# A nanobody against a GDSL-type esterase/lipase

The target is a GDSL-type esterase/lipase family protein from an unclassified Bradyrhizobium.

Target sequence: SVKVVNASVNHDSAARGLARLNQSVTDDTDAVILELGGNDMLRGIEPNVTRTALAAILRNLETRQIVALLCGARPHTNFGDEYEKAFAAMFSGLASEYNVLFYPAFD

Starting nanobody, numbered sequentially along the chain: EVQLVESGGGLVQTGDSLRLSCAASGSISSNNVMAWFRQAPGKQRELVARVLNEVNTYYADFAKVRFTISRDTAKQTVYLQMSSLRPEDTAVYYCAVIEIRGAYWGQGTQVTVSS

Co-folded model of the target and the binder:
């Protein structure tokens, strides 16, 4: 059977998800659903910092020939529209750069 | 209920070509990945190729030159055109559909390449 892992863990930042990646995603994993970045937004983390962590995760999965599905995040924040737009653009840019399936944020 | 049915496998000789097909029946999310995996006896299952839409493809290194993945979204069908087949391509080939809720997996089709 196909082994699919959701790499999201409650309240994890993207950096925390990267740090746990080898524990969360074993070598027999066929696909990973990445639901990270929402907590970064809620904490006001710069989009580039989140992007760096997510890109490292995507590179790791690509070299291991694991199919990645990237989920965007759109939590309500108090950091303004430009911050939220920058984060949304960060997610879509990653999906395009790494040629992965992209699920936009859910309400 | 989603069912995946592979076809097109068989016994061929080195240098031959084969086209594998996999049709998905039932309701699946329109936002999905269709993929081919293979598993040779005694080896771990490995990705051959995957496709996000009709143009966004990815191939394992061994497949980049010799194999072509394509899909027909209207028919919910994925294809794998295999050329210049070698004995090391001998394996059961599985198709998969992977989406946000998880994955669906076919029964597999045997490809055997004799020297």
């Amino acid at each position: 059977s196909v082994k699919v892992v959701n790499a999201s863990v409650n309240h994890d930042s993207a950096a925390r998800g990267l740090a746990r990646l080898n524990q969360s995603v074993t070598d027999d994993t066929d696909a990973v659903i990445l639901e990270l970045g929402g907590n970064d937004m809620l904490r006001g983390i710069e989009p580039n910092v989140t992007r760096t962590a997510l890109a490292a995760i995507l590179r790791n999965l690509e070299t291991r020939q694991i199919v990645a599905l990237l989920c965007g995040a759109r939590p309500h924040t108090n950091f303004g529209d430009e911050y939220e737009k920058a984060f949304a653009a960060m997610f879509s840019g990653l999906a395009s750069e790494y040629n992965v399936l992209f699920y936009p944020a859910f309400d | 209920e989603v069912q995946l049915v592979e076809s097109g496998g068989g016994l061929v000789q080195t240098g031959d070509s084969l086209r594998l097909s996999c049709a998905a029946s039932g309701s699946i999310s329109s936002n999905n990945v269709m993929a081919w995996f293979r598993q040779a006896p005694g080896k771990q299952r490995e990705l051959v190729a995957r496709v996000l839409n009709e143009v966004n493809t990815y191939y394992a290194d061994f497949a980049k030159v010799r194999f072509t993945i394509s899909r027909d979204t209207a028919k919910q069908t994925v294809y794998l055109q295999m050329s210049s087949l070698r004995p090391e391509d001998t394996a059961v080939y599985y198709c998969a559909v992977i989406e946000i809720r998880g994955a669906y997996w076919g029964q597999g089709t045997q490809v055997t390449v004799s020297s």

Every structure and binding outcome here is computed, not measured in an experiment.

## The CDR loops and the target's Leu101 and Tyr103

Trial 1 makes the swap Asn31→Asp in CDR1. Asn31 rests against the target's Leu101 and Tyr103, hydrogen-bonds to the backbone of target Phe102, and bonds through its own backbone to Tyr103. The swap is predicted to be strongly deleterious. No reliable binding pose emerges, but a plausible cause is that aspartate loses the amide's hydrogen-bond donor and brings a charge to a largely nonpolar patch.

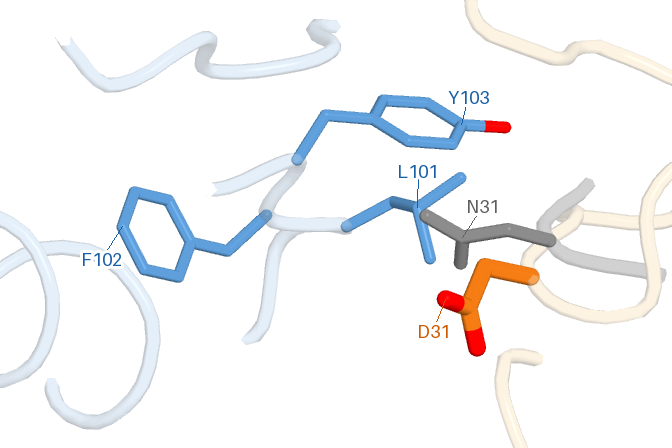
Asn31→Asp is shown with the old side chain in gray, the new one in orange, and target Leu101, Phe102 and Tyr103 in blue. Only one of the repeated predictions is pictured each time, with dashes for its possible hydrogen bonds; a bond that most other predictions lack is treated as absent in the text.

Trial 2 combines Leu52→Ala, Tyr58→Pro and Ile100→Leu. In CDR2, Leu52 contacts target Val100 and Leu101, and Tyr58 meets target Glu62. In CDR3, Ile100 lies against target Tyr103 and hydrogen-bonds to it through its own backbone. Together the swaps are expected to reduce affinity greatly. The variant cannot be placed with confidence, and no single swap can be blamed.

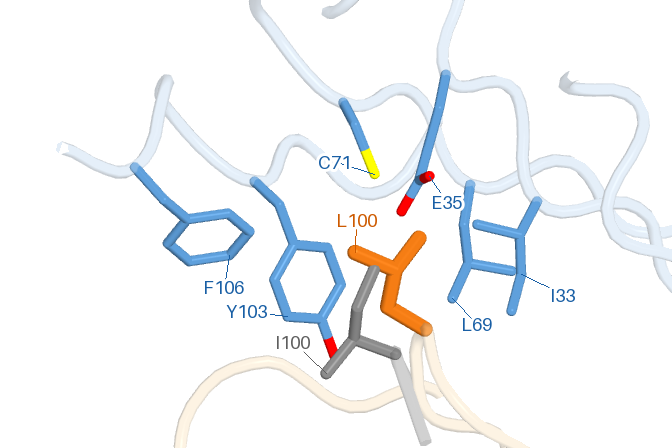
Ile100→Leu is overlaid on the earlier pose, near target Ile33, Leu69 and Tyr103.

Trial 3 tries Leu52→Phe alone, at the contact with target Val100 and Leu101. This is predicted to be highly deleterious. The pose is uncertain, though a rigid ring may fit poorly where a smaller, branched side chain sat.

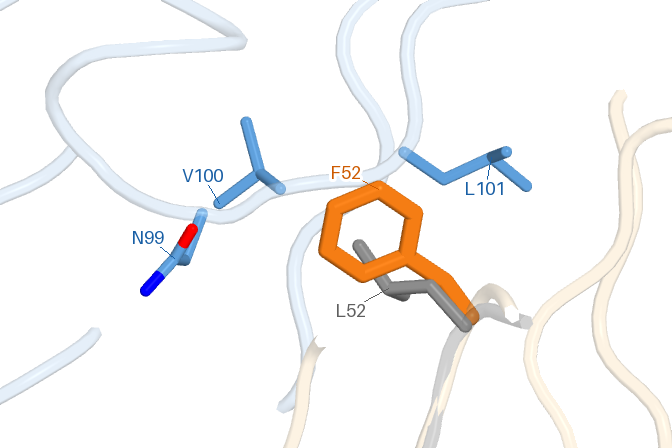
Leu52→Phe appears beside target Asn99, Val100 and Leu101.

Trial 4 pairs Val33→Thr in CDR1 with Glu99→Asp in CDR3. Val33 nestles against target Val67 and Leu101, while Glu99 only grazes target Ile33, Leu69 and Tyr103. The pair is expected to reduce affinity, and yields no dependable pose. Threonine is shaped like valine, so its hydroxyl on a hydrophobic surface is a reasonable suspect, although this swap is not isolated.

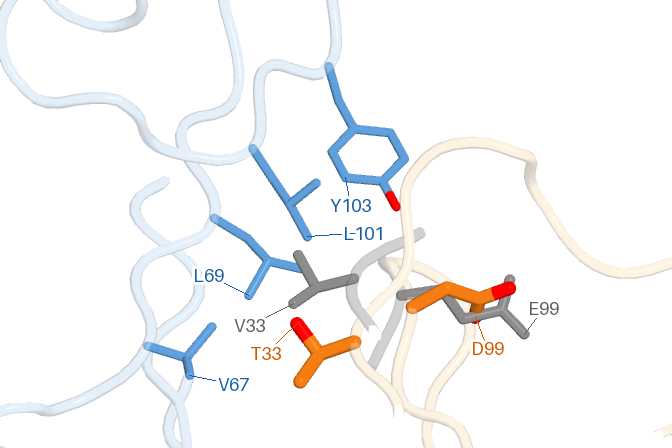
Val33→Thr and Glu99→Asp are drawn with target Val67, Leu69, Leu101 and Tyr103.

In trial 5, Asn31→Pro and Ile100→Arg replace residues whose backbones bond to target Tyr103. The result is predicted to be severely deleterious. With the pose unresolved, only general chemistry offers reasons: proline lacks a backbone NH and constrains the loop, while arginine puts a charge in a hydrophobic position.

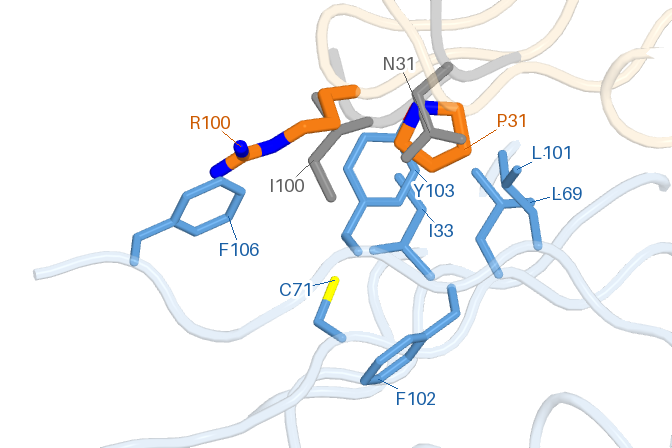
Ile100→Arg and Asn31→Pro are laid onto the earlier pose, with target Leu69, Leu101, Phe102 and Tyr103.

Trial 6 uses Val33→Ala to shorten the side chain facing target Val67 and Leu101. The swap is expected to reduce affinity, so the starting design remains the current lead. No trustworthy pose is available, but alanine is probably too small to cover that hydrophobic pair.

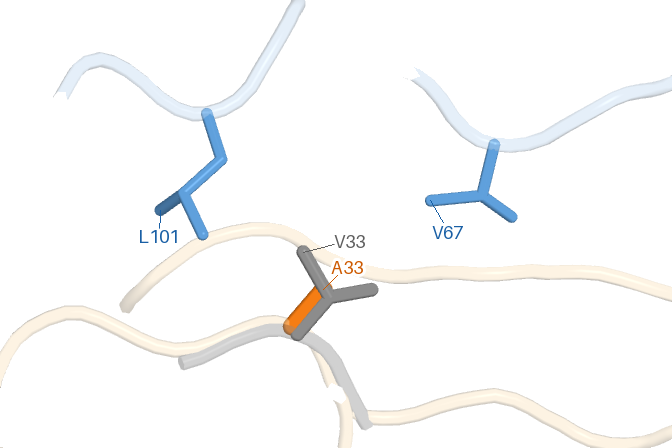
Val33→Ala is shown facing target Val67 and Leu101.

## CDR3 and the neighbouring loops

Trial 7 introduces Arg50→Lys in CDR2 and Ala103→Leu in CDR3. Arg50 hydrogen-bonds to the backbone of target Asn99, and Ala103 touches target Val2. The combination is predicted to be beneficial and becomes the current lead.

Lys50 gives up the hydrogen bond and merely brushes target Val67, whereas Leu103 reaches both Val2 and Asp30 on the target. In the binder's framework, Arg45 loses its bond to the backbone of target Ser1, and Trp105 leaves target Val2. Leucine's extra packing may outweigh these losses, but the swaps are not tested separately.

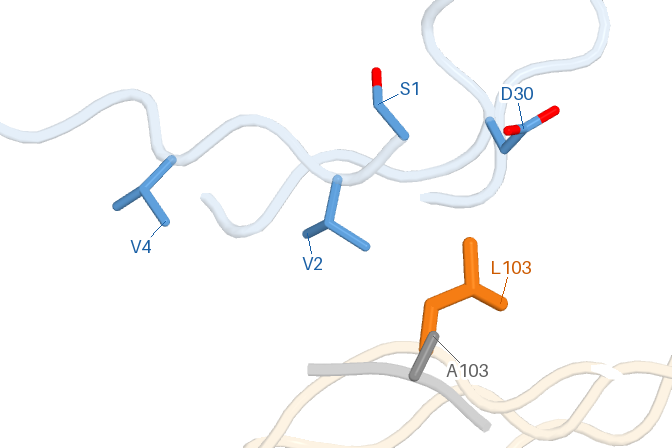
Ala103→Leu sits among target Ser1, Val2, Val4 and Asp30.

Trial 8 makes Ser29→Asn and Ile100→Gly. Ser29, in CDR1, skims target Tyr103, the residue that Ile100 both presses against and bonds to. These swaps are expected to reduce affinity sharply, and no clear pose results. Glycine removes the hydrophobic side chain and may loosen CDR3, though Asn29 could also contribute.

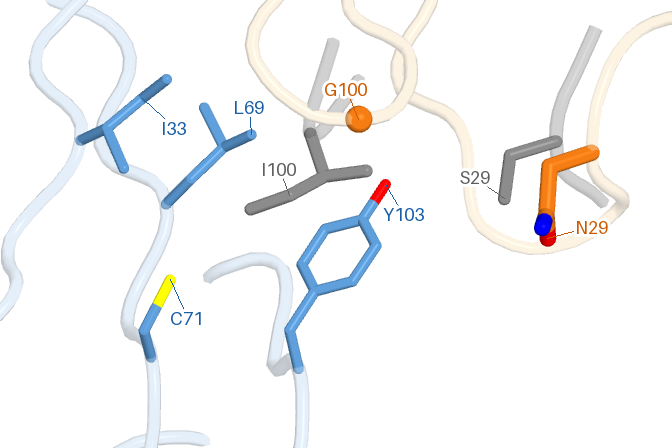
Ile100→Gly and Ser29→Asn are superimposed on the earlier pose, near target Ile33, Leu69, Cys71 and Tyr103.

## CDR2 and the surface around the target's Asn99

Trial 9 couples Leu52→Phe with Asn56→Gly. In the current lead, Leu52 rests on target Val100 and Asn56 lightly touches target Asn99. The pair is predicted to be deleterious. Phe52 contacts Asn99 instead of Val100, and Gly56 makes no lasting contact. As trial 3 also suggests, the ring seems ill suited to this hydrophobic site.

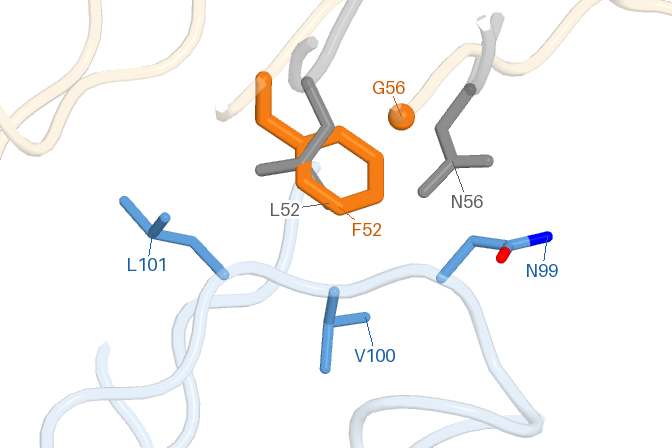
Leu52→Phe and Asn56→Gly appear with target Asn99, Val100 and Leu101.

Trial 10 changes only the branching at the contact with target Val100, through Leu52→Ile. It is predicted to be neutral, and the current lead stands. Ile52 spreads across target Asn99, Val100 and Leu101, but framework Leu47 loses touch with target Gln65, so gain and loss may cancel.

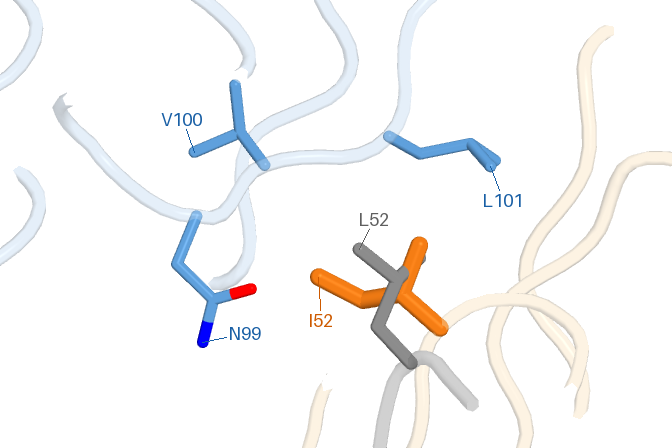
Leu52→Ile is drawn against target Asn99, Val100 and Leu101.

Trial 11 is Tyr58→Lys, at a position that now only grazes target Glu62 and Gln65. The swap is expected to reduce affinity substantially. The variant has no reliable pose, and tyrosine's faint contacts do not explain so large an effect.

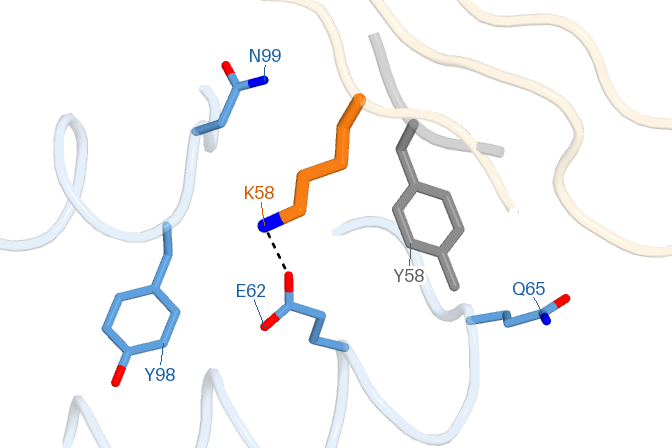
Tyr58→Lys is shown near target Glu62, Gln65, Tyr98 and Asn99.

Trial 12 brings together Val33→Asn, Tyr58→Trp and Leu103→Ile. Val33 lies on target Leu101, Tyr58 skirts target Glu62 and Gln65, and Leu103 meets target Val2 and Asp30. The set is predicted to be strongly deleterious, with no convincing pose. A poor fit for polar Asn33 would agree with trials 4 and 6, but the other swaps may share responsibility.

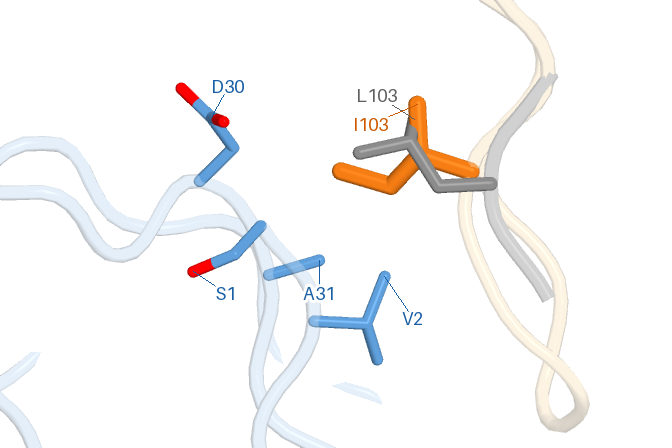
Leu103→Ile is overlaid on the earlier pose, beside target Ser1, Val2, Asp30 and Ala31.

Trial 13 applies Lys50→Arg, Leu52→Ile and Tyr58→Lys. Leu52 sits on target Val100, while Lys50 is in marginal contact with target Val67, as is Tyr58 with target Glu62 and Gln65. The trio is expected to enhance affinity and becomes the current lead.

Arg50 recovers its bond to the backbone of target Asn99, and Ile52 covers target Val100 and Leu101. Lys58 forms a salt bridge with target Glu62 and bonds to the backbone of target Tyr98, both in helices. Binder Leu103 loses its contact with target Asp30. Since Ile52 alone is predicted to be neutral and Lys58 alone strongly deleterious, context matters. Perhaps Arg50, Ile52 or both hold CDR2 where the lysine can reach its partners.

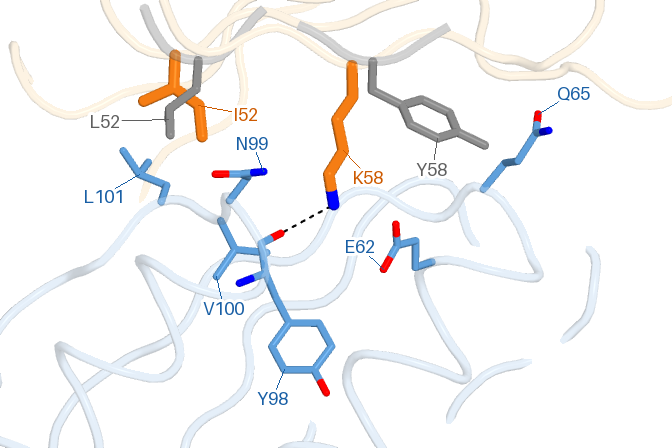
Leu52→Ile and Tyr58→Lys are drawn with target Glu62, Tyr98, Val100 and Leu101.

## The patch around the target's Tyr103, and the interface rim

Trial 14 makes Asn31→Gln, Glu99→Arg and Ile100→His. Asn31 engages target Leu101, Phe102 and Tyr103, Glu99 brushes target Ile33, Leu69 and Tyr103, and Ile100 packs and bonds with that same tyrosine. The changes are predicted to be highly deleterious. The pose is uncertain, and the longer amide, reversed charge or polar ring could each disturb this patch.

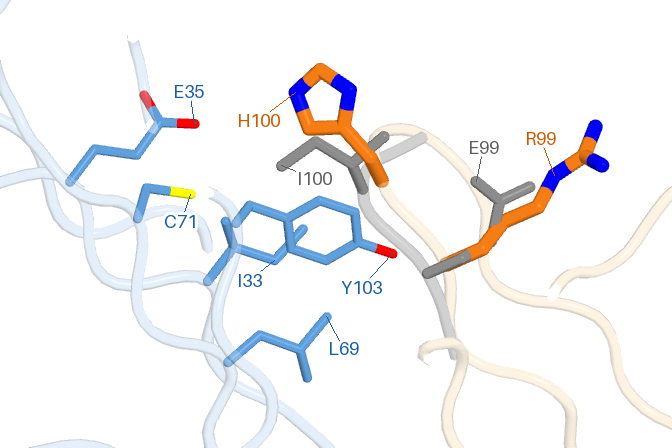
Ile100→His and Glu99→Arg are laid onto the earlier pose, near target Ile33, Glu35, Leu69 and Tyr103.

Trial 15 tests Val55→Asp, at a CDR2 position with no steady hold on the target. Predicted to be beneficial, the swap joins the current lead. Asp55 makes no stable target contact either, but its neighbour Asn56 gains a hydrogen bond to the backbone of target Asn99. The effect looks indirect, possibly through a change in the loop's preferred shape.

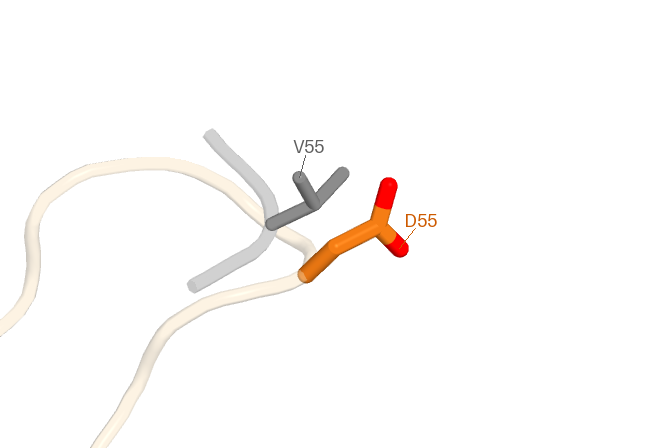
Val55→Asp is shown with no target residue close enough to draw.

Trial 16 combines Asn31→Leu, Val33→Ile and Glu99→Asp. Asn31 contacts target Leu101, Phe102 and Tyr103, Val33 meets target Val67 and Leu101, and Glu99 skims target Ile33, Leu69 and Tyr103. The swaps are expected to enhance affinity, and all are carried forward.

Leu31 forfeits the bond to Phe102 but keeps the packing and its own backbone bond to Tyr103. The binder's Ile33 and Asp99 retain their predecessors' partners, while its Ile98 loses contact with target Leu69. Better hydrophobic coverage around target Leu101 may repay the lost bond, though no single swap can take the credit.

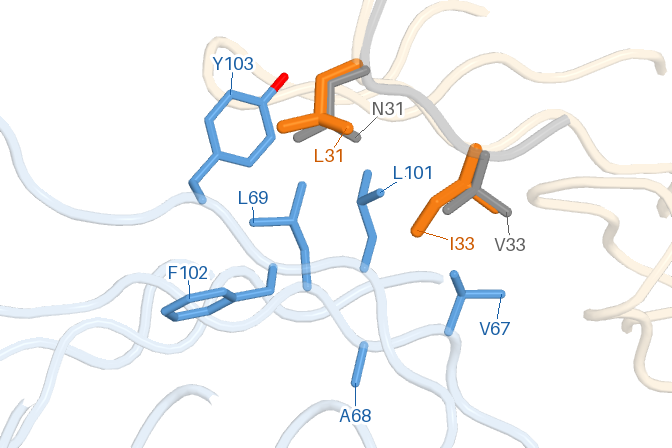
Asn31→Leu and Val33→Ile face target Val67, Leu101, Phe102 and Tyr103.

Trial 17 introduces Ser29→His, Leu31→Gln and Asp99→Phe. Ser29 now hydrogen-bonds to target Tyr103, Leu31 lies across target Leu101 and Tyr103, and Asp99 is at the fringe of target Ile33, Leu69 and Tyr103. This variant is expected to reduce affinity greatly, and cannot be positioned reliably. Losing serine's hydroxyl, trading leucine for a long polar chain, or crowding CDR3 could each be responsible.

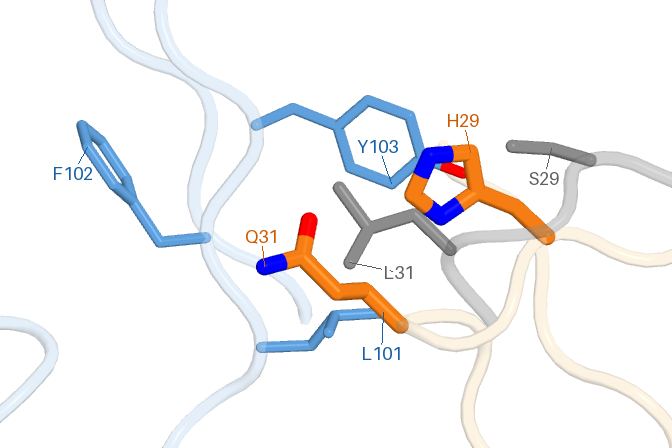
Leu31→Gln and Ser29→His are superimposed on the earlier pose, beside target Leu101, Phe102 and Tyr103.

Trial 18 makes Asn32→Trp, Asp99→Tyr and Gly102→Val. All the old contacts are light: Asn32 with target Leu101, Asp99 with target Ile33, Leu69 and Tyr103, and Gly102 with target Ile33. The set is predicted to be severely deleterious and is not kept. No dependable pose emerges, but these positions may lack room for bulk or help to shape their loops.

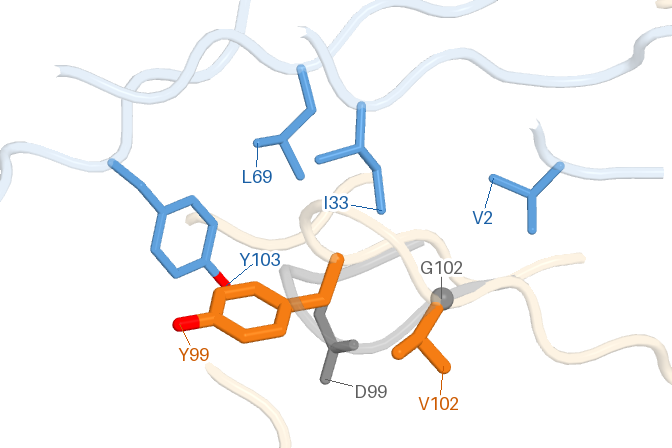
Asp99→Tyr and Gly102→Val are overlaid on the earlier pose, with target Val2, Ile33, Leu69 and Tyr103.

## The whole interface

The best design comes from trial 16 and is predicted to bind far better than the start. It carries Asn31→Leu, Val33→Ile, Leu52→Ile, Val55→Asp, Tyr58→Lys, Glu99→Asp and Ala103→Leu, and its interface is modelled with confidence.

Final sequence: EVQLVESGGGLVQTGDSLRLSCAASGSISSLNIMAWFRQAPGKQRELVARVINEDNTKYADFAKVRFTISRDTAKQTVYLQMSSLRPEDTAVYYCAVIDIRGLYWGQGTQVTVSS

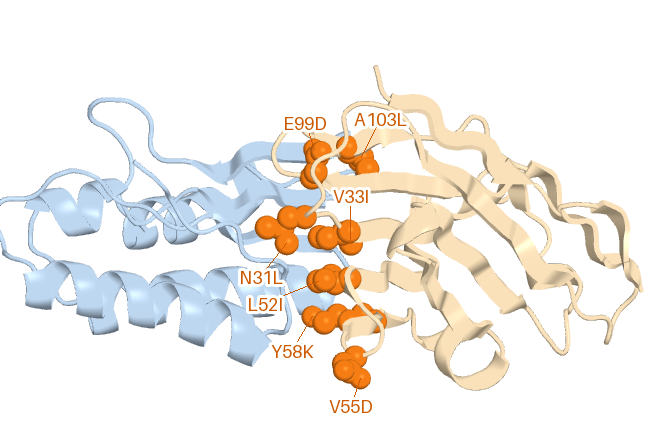
The final complex shows the target in pale blue and the binder in pale orange, with side chains that differ from the start as orange spheres.

The predictions favor branched aliphatic side chains over the target's Val67, Val100, Leu101 and Tyr103, supplied by the binder's Leu31, Ile33, Ile52 and Ile100. Binder Ile98 and Leu103 extend this coverage to target Ala31 and Val2. Target Tyr103 also takes hydrogen bonds, with Ser29 and the backbone at binder positions 31 and 100.

In CDR2, they favor hydrogen-bond donors that reach the target's backbone: Arg50 and Asn56 for target Asn99, and Lys58 for target Tyr98. Lys58 is favored only alongside Arg50 and Ile52, and Asp55 appears to help indirectly. The framework's Phe37, Arg45 and Trp105 gather around target Asp30, but their importance is untested.

The predictions argue against aspartate at binder position 31, alanine at 33 and phenylalanine at 52. Less directly, because the swaps come in groups, they also disfavor glutamine or proline at 31, polar residues at 33, large side chains at 99, and replacing Ile100.